Side-chain edits in a minibinder against a TetR-like C-terminal domain-containing protein

The target was the TetR-like C-terminal domain-containing protein from uncultured Subdoligranulum sp.

Target sequence: MDFLEENQGMVRTILNSNGKTVVLGVLNEQLEWDMKQHFRTAAQAGANPRQDPELLAVLYSGAVINCAQWWLTRGSRMTKEQVVDQFALLVQRL

Starting binder sequence: SSSSLPRVLIASFAFILALVSEPAIEALAESGDGDFDEVAREMRRSLDRFRERWRERYGDDPDVVAVFSRMDRALDKIAEKLKELAESQ

Predicted complex (target, then binder):
Amino acid sequence: MDFLEENQGMVRTILNSNGKTVVLGVLNEQLEWDMKQHFRTAAQAGANPRQDPELLAVLYSGAVINCAQWWLTRGSRMTKEQVVDQFALLVQRL
Amino acid sequence: SSSSLPRVLIASFAFILALVSEPAIEALAESGDGDFDEVAREMRRSLDRFRERWRERYGDDPDVVAVFSRMDRALDKIAEKLKELAESQ
């Protein structure tokens, strides 16, 4: 019973999420572009050029968008504040 | 001088979570019939509110302000893409 209800809900969510997918896609593209600029600036300011700014931007933007999608679908028991706090701990170790 | 990079990443993430949790976005996901232009307008209002609250709490980090300003361009692109989606229906 739970399994059938979860599957039906998931199908409806997917069908009704076209706009959400567009929104997240645009945000991902913009975030990736913005982060690439920040990583490039850091490299130009004397950071070791062994970093690839585009790869770092892809990794950061991908993690952010995937985490947002996860939170919306499976992580809602945590508050937005809790999710951001844990992300901040990870980012500060990089 | 990217000393603000962690703050930029954290602020961007917090904004994305606030934005995607807007009721207009959720209604669009559940019904599929939402007014896409209205969704984009609500997202812009949410960005404005979030940006103001961020500034009050954390001040005006120029790198964070710049990211928030560029997200405004993303909202214009979202409106354009949502119109394309509606047109392909």
């Amino acid at each position: 019973m739970d399994f059938l209800e979860e599957n039906q809900g998931m199908v409806r969510t997917i069908l009704n999420s076209n706009g959400k997918t567009v929104v997240l896609g645009v945000l991902n593209e913009q975030l990736e572009w913005d982060m690439k600029q920040h990583f490039r600036t850091a490299a130009q300011a004397g950071a070791n050029p062994r970093q690839d700014p585009e790869l770092l931007a892809v990794l950061y933007s991908g993690a952010v968008i995937n985490c947002a999608q996860w939170w919306l679908t499976r992580g809602s028991r945590m508050t937005k504040e809790q999710v951001v706090d844990q992300f901040a701990l990870l980012v500060q170790r990089l | 001088s990217s000393s603000s990079l962690p703050r930029v990443l954290i602020a961007s993430f917090a904004f994305i979570l606030a934005l995607v949790s807007e009721p207009a976005i959720e209604a669009l996901a559940e019904s599929g019939d939402g007014d896409f232009d209205e969704v984009a307008r609500e997202m812009r209002r949410s960005l404005d509110r979030f940006r103001e609250r961020w500034r009050e709490r954390y001040g005006d980090d120029p790198d964070v302000v710049a990211v928030f300003s560029r997200m405004d361009r993303a909202l214009d692109k979202i409106a354009e893409k949502l119109k394309e989606l509606a047109e392909s229906q």

None of these binders was made or assayed, and all structures and binding effects are computed predictions.

The first variant was S21M+E26T+V67A. Binder Ser21 had touched target Trp71 and hydrogen-bonded to Lys80, binder Glu26 had paired with target Lys20, and binder Val67 had met target His38. Against the starting design, which remained the running best, predicted binding was weaker. Met21 still touched Trp71, but the His38 contact and both bonds to the target lysines disappeared. Losing those polar links may have been the cost.

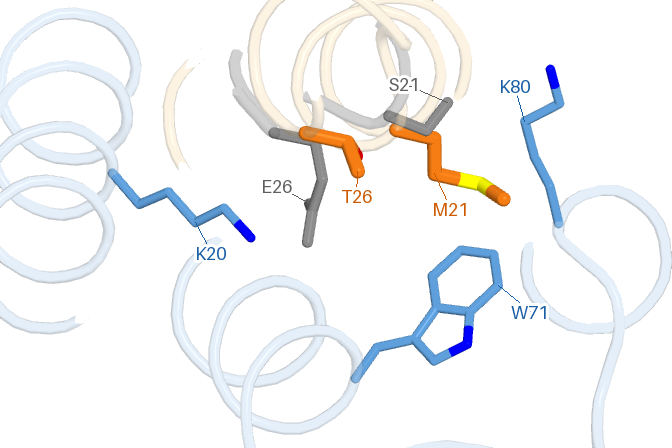
S21M and E26T, with old side chains in gray, new ones in orange, and target Lys20, Trp71 and Lys80 in blue. Each close-up shows one of several predicted models, with close polar atoms joined by dashes; the text counts only contacts that most of the models share.

Before L5H+I16L+E30W+K77Y, binder Leu5 lay against target His38 and Phe39, Ile16 against target Leu31 and Ile65, and Lys77 against target Val26, while Glu30 had no steady partner. With the running best as the baseline, the edits lowered predicted affinity. His5 and Tyr77 kept the same partners, Leu16 traded target Leu31 for Leu27, Val64 and Ala68, and Trp30 reached target Asn16. The contacts singled out no cause.

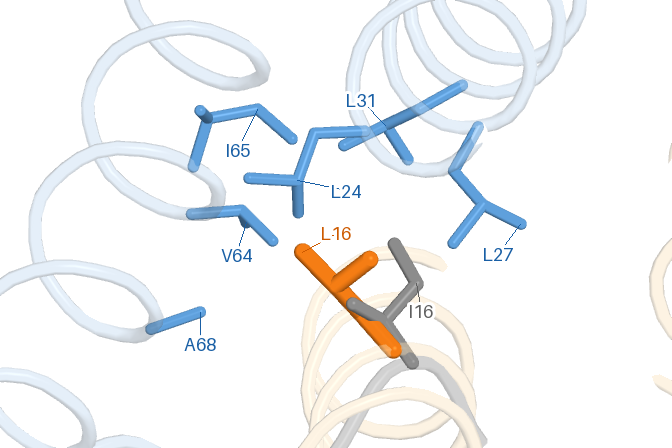
I16L among target Leu27, Leu31, Val64, Ile65 and Ala68.

L17K replaced a binder leucine seated against target Ala68, Lys80 and Val83. Predicted affinity afterward stood far below that of the running best. The binder could no longer be placed reliably, probably because a positive charge suited neither the nonpolar surface nor the neighboring Lys80.

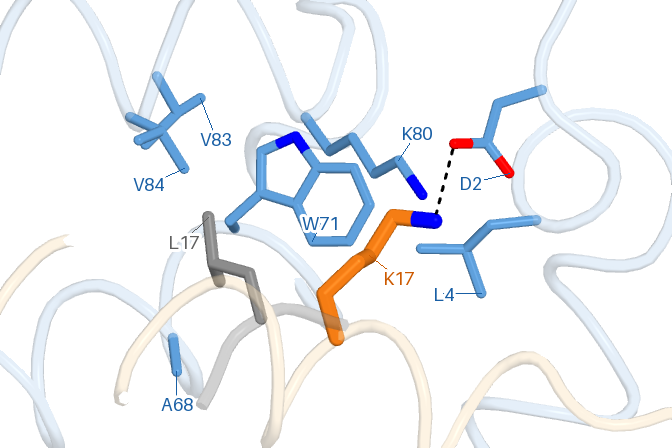
L17K with target Ala68, Trp71, Lys80 and Val83.

L9I+L19H+I25V altered binder Leu9, which touched target Tyr60 and Val91, Leu19, on target Leu27, and Ile25, on target Lys20. Versus the running best, modelled binding was weaker. Ile9 added target Met35 and Phe87 and Val25 kept its partner, but His19 only grazed target Val23, and the salt bridge to Lys20 broke. Either loss could have mattered.

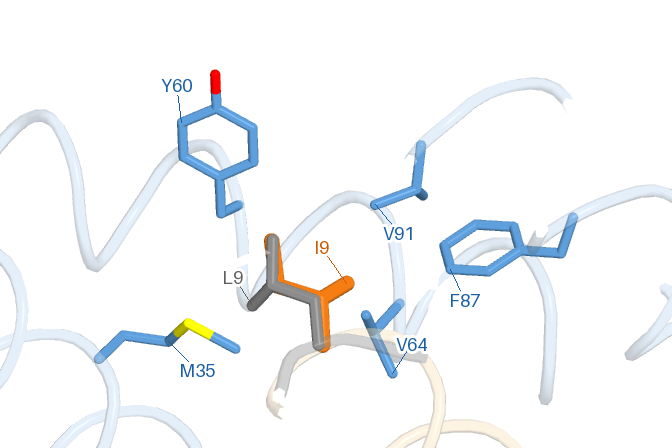
L9I beside target Met35, Tyr60, Phe87 and Val91.

S12R enlarged a binder serine that only brushed target Leu31 and Met35. Relative to the running best, it reduced computed affinity. Arg12 pressed on both and formed a salt bridge with target Asp34, while binder Val8 lost Met35. Fitting a large charged group among nonpolar residues plausibly cost more than the bridge returned.

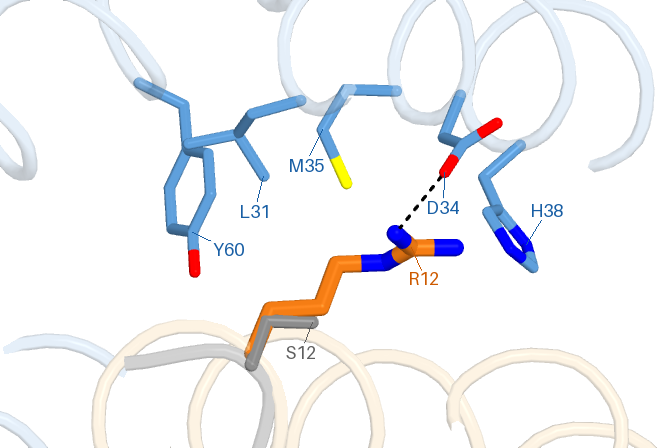
S12R near target Leu31, Asp34 and Met35.

R70F removed a binder arginine that lay on target Trp33, paired with Asp34 and hydrogen-bonded to His38. Expected affinity stood about level with that of the running best, and the edit was not kept. Phe70 settled against target Leu27, Gln30 and Leu31, so nonpolar packing apparently made up for the lost polar bonds.

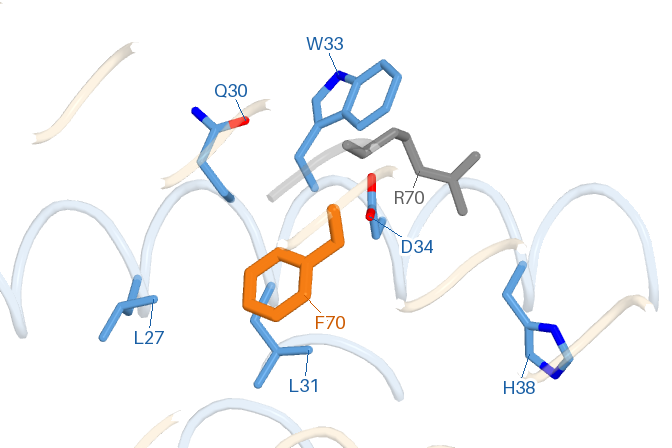
R70F with target Leu27, Gln30, Leu31, Trp33, Asp34 and His38.

V8A+A14S+F36M changed binder Val8, on target Met35 and His38, Ala14, on target Val84, and Phe36, which had no steady target contact. Compared with the running best, predicted binding was roughly equivalent, and the variant was set aside. Ala8 lost its partners, Ser14 retained Val84, and Met36 stayed unengaged. Binder Leu5 picked up Met35, perhaps compensating.

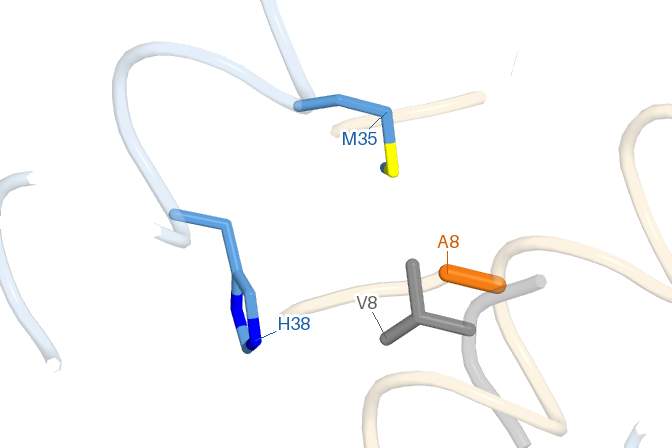
V8A next to target Met35 and His38.

K81I replaced a binder lysine resting on target Val22 and Val26. It kept modelled affinity near that of the running best and was not adopted. Ile81 held only Val22, suggesting that neither the charge nor the reach to Val26 was essential.

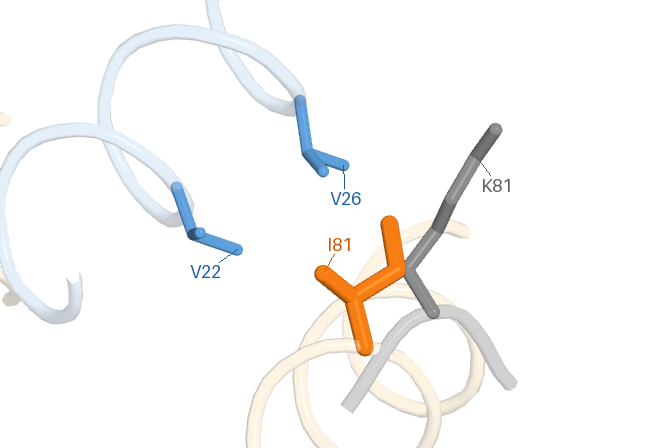
K81I alongside target Val22 and Val26.

F13W enlarged the binder ring nestled among target Val64, Cys67, Val83, Val84 and Phe87. Computed affinity fell below that of the running best. The binder shifted: Trp13 moved to target Gln30, Leu31 and Asp34, hydrogen-bonding to the last, and binder Leu9 left target Tyr60 and Val91. The indole was probably too bulky for the original pocket.

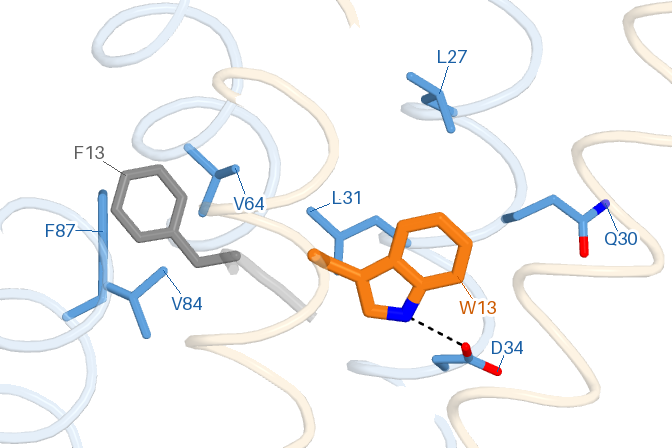
F13W with target Gln30, Leu31, Asp34, Val64, Val84 and Phe87.

L9F+D63N+K77Q edited binder Leu9, on target Tyr60 and Val91, Asp63, just within reach of target His38, and Lys77, on target Val26. Against the running best, binding was predicted to be weaker. Phe9 added target Met35, Val64 and Phe87, Asn63 had no lasting contact, and Gln77 kept Val26. The ring may have crowded its site, though its effect was not isolated.

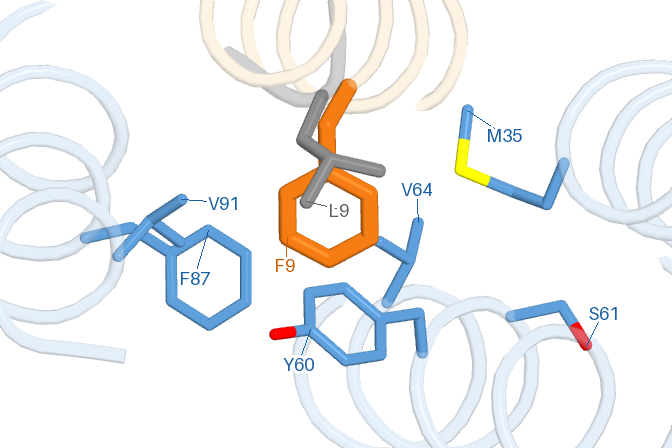
L9F among target Met35, Tyr60, Val64, Phe87 and Val91.

E26D shortened the binder acid paired with target Lys20. With the running best as the baseline, it raised predicted affinity and was carried forward. Asp26 kept the salt bridge. Elsewhere some contacts lapsed, while binder Leu5, Pro6 and Ser12 gained target Tyr60, Val91 and Leu31, respectively. The shorter link may have seated the binder better, but these gains had also appeared in neutral variants.

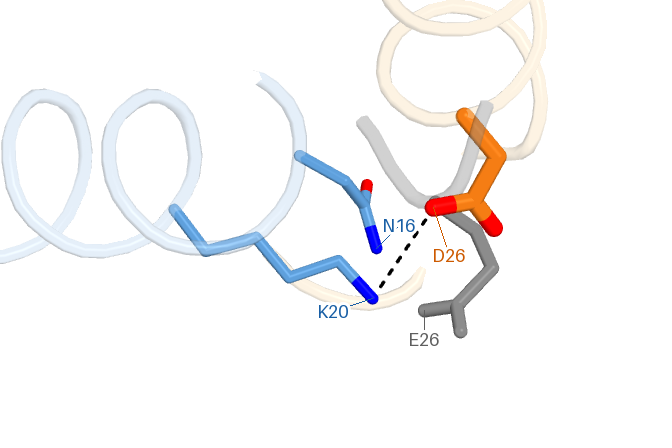
E26D near target Asn16 and Lys20.

S1D+R70Q+L85R changed binder Ser1, which skimmed target His38, Arg70, which touched target Gln30 and Trp33 and paired with Asp34, and Leu85, on target Asn18. Modelled affinity stood below that of the running best. Asp1 had no steady partner, Gln70 touched Asp34 without a salt bridge, and Arg85 added target Val22. Glutamine may have given up the bridge without the compensating packing that phenylalanine had found.

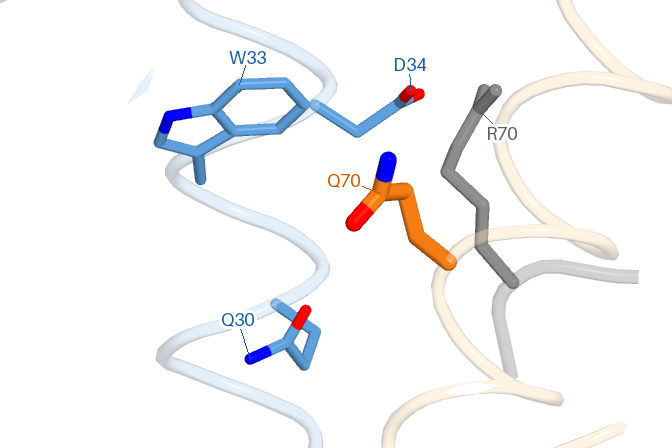
R70Q beside target Gln30, Trp33 and Asp34.

L5M replaced a binder leucine then lying on target Phe39 and Tyr60. Versus the running best, computed binding was weaker. Met5 kept Phe39 but exchanged Tyr60 for target Met35 and His38, and binder Ser21 lost target Lys80. In this setting the exchange was apparently unfavorable.

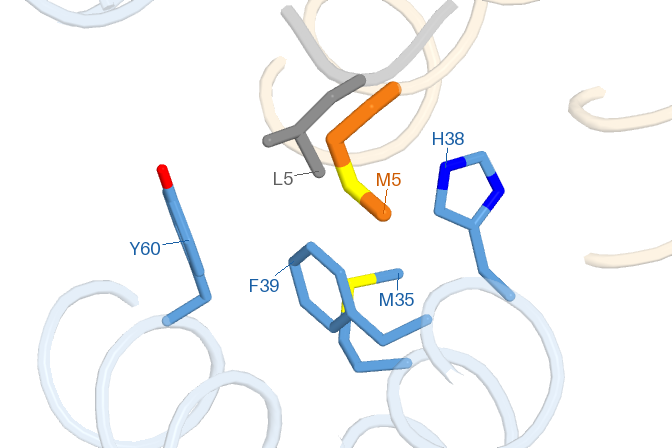
L5M with target Met35, His38, Phe39 and Tyr60.

S1A+P6R+L9I altered binder Ser1, at the fringe of target His38, Pro6, on target Val91, and Leu9, on target Tyr60 and Val91. Relative to the running best, it sharply lowered predicted affinity. Ala1 was unengaged, Arg6 added target Gln92, and Ile9 gained target Met35 and Phe87. Both Ile9 and binder Leu5 lost Tyr60, a possible reason for the drop.

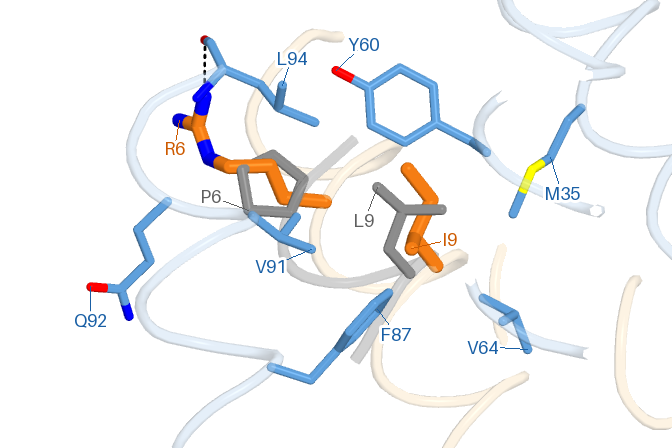
L9I and P6R near target Met35, Tyr60, Phe87, Val91 and Gln92.

Before P6K+F13L+V20I+V67S, binder Pro6 touched target Val91, Phe13 filled the pocket around target Val64 and Phe87, Val20 met target Val23, Leu24 and Leu72, and Val67 grazed target Asp34. Expected affinity afterward stood above that of the running best, and all four edits were retained. Lys6 hydrogen-bonded to the backbone of target Gln92, Leu13 kept the pocket except for target Val83, and Ser67 still grazed Asp34. Ile20 added target Trp71 and a backbone hydrogen bond to target Lys20. The new bonds may have helped, but no edit could be credited alone.

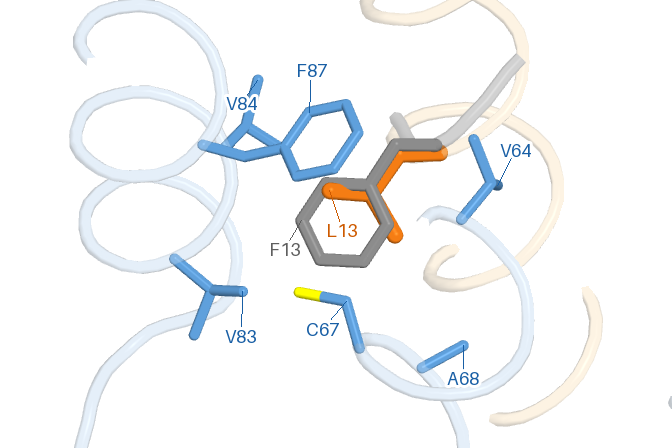
F13L among target Val64, Cys67, Ala68, Val83, Val84 and Phe87.

L17Y+A29I+R70V replaced binder Leu17, set against target Ala68, Trp71, Lys80 and Val83, Ala29, loosely near target Arg12 and Asn16, and Arg70, paired with target Asp34. Compared with the running best, modelled binding was far weaker. Tyr17 added target Val84 and a hydrogen bond to the backbone of Cys67, Ile29 stayed peripheral, and Val70 lost the salt bridge. Binder Ile20 also lost Trp71, hinting that the tyrosine crowded its neighbors.

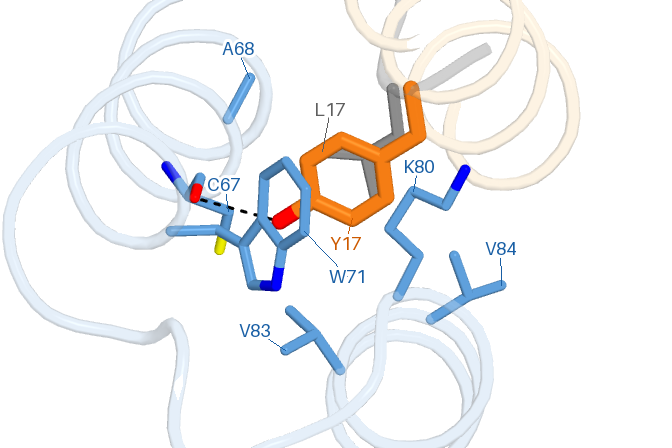
L17Y with target Cys67, Ala68, Trp71, Lys80, Val83 and Val84.

L5M+G34P+R44K changed binder Leu5, by then touching target Met35, His38, Phe39 and Tyr60, along with binder Gly34 and Arg44, both without steady target contacts. With the running best as the baseline, it raised computed affinity and was carried forward. Met5 released Phe39 but this time kept Tyr60, and binder Ser21 hydrogen-bonded to target Lys80. Pro34 and Lys44 stayed off the target, though proline may have stiffened its loop. Since L5M alone had fared worse earlier, the gain probably depended on its companions or the changed background.

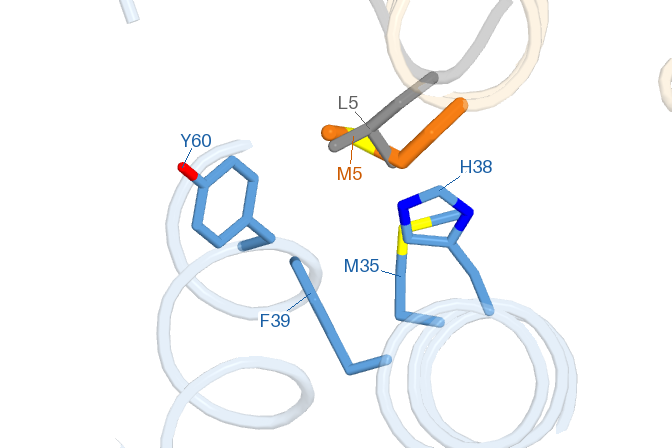
L5M beside target Met35, His38, Phe39 and Tyr60.

A14L+E30N+R70K+L82K edited binder Ala14, on target Val84, Glu30, brushing target Asn16, Arg70, on target Gln30, Trp33 and Asp34, and Leu82, on target Gly19 and Val22. Predicted affinity stood far below that of the running best. Leu14 kept Val84, Asn30 was unengaged, Lys70 preserved the Asp34 salt bridge but lost Trp33, and Lys82 lost Gly19. Bulk at position 14 or charge at 82 could have contributed, as could the broken bridge between binder Lys77 and target Glu29.

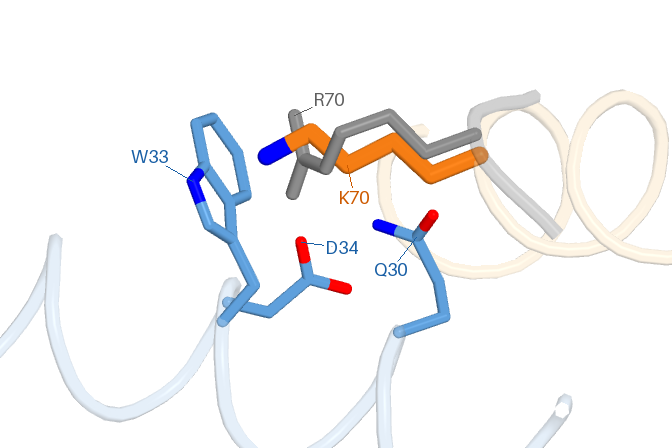
R70K next to target Gln30, Trp33 and Asp34.

L17N+L82F+L85V changed binder Leu17, on target Ala68, Trp71, Lys80 and Val83, Leu82, on target Gly19 and Val22, and Leu85, on target Asn18. Against the running best, predicted binding was much weaker. Asn17 retained only Trp71, Phe82 moved to target Met10 and Ile14, and Val85 lost its hold. Hydrogen bonds to target Lys20 and Lys80 also vanished. A small polar residue probably could not replace leucine at 17, though the other edits may have shared the blame.

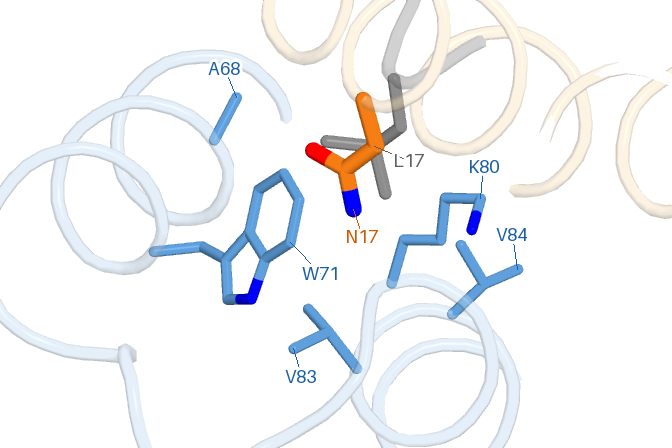
L17N among target Ala68, Trp71, Lys80 and Val83.

The best design overall carried L5M+P6K+F13L+V20I+E26D+G34P+R44K+V67S. Its interface was confidently modelled, and it was predicted to bind far better than the starting design.

Final binder sequence: SSSSMKRVLIASLAFILALISEPAIDALAESGDPDFDEVAREMKRSLDRFRERWRERYGDDPDVVASFSRMDRALDKIAEKLKELAESQ

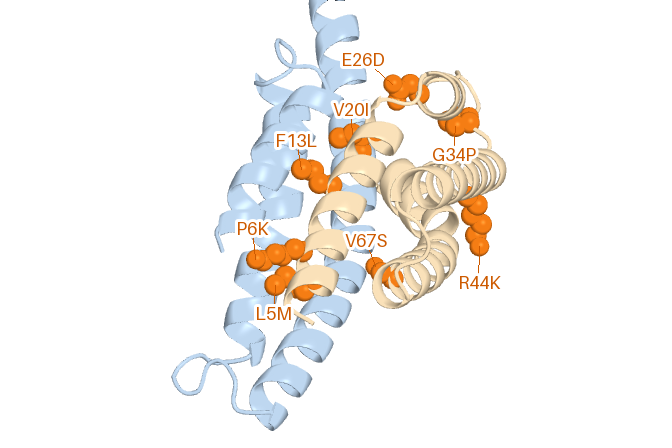
The final complex, with the target pale blue, the binder pale orange, and side chains that differ from the start as orange spheres.

The predictions favored a binder whose first helix laid medium-sized nonpolar side chains along the target's helices: Leu9 on target Met35, Tyr60 and Val64, Leu13 in the pocket by target Cys67 and Phe87, Leu17 on target Ala68 and Val83, and Ile20 on target Trp71 and Leu72. Position 17 looked the most demanding, since every variant that changed it fared far worse, although only lysine was tried alone. Methionine at 5 was favored only in combination.

Around this core, the favored design placed binder Asp26 against target Lys20, Ser21 against target Lys80, Ser67 and Arg70 against target Asp34, Lys77 against target Glu29, and Lys6 against the target's C-terminal backbone. Binder Ile78 and Leu82 covered the patch around target Val22 and Val23, while positions 70 and 81 tolerated phenylalanine and isoleucine, respectively. The predictions argued against charge at 17, arginine at 12 and tryptophan at 13, and more tentatively against replacing binder Leu9 or Leu82. A side chain that touched more of the target did not reliably improve predicted binding.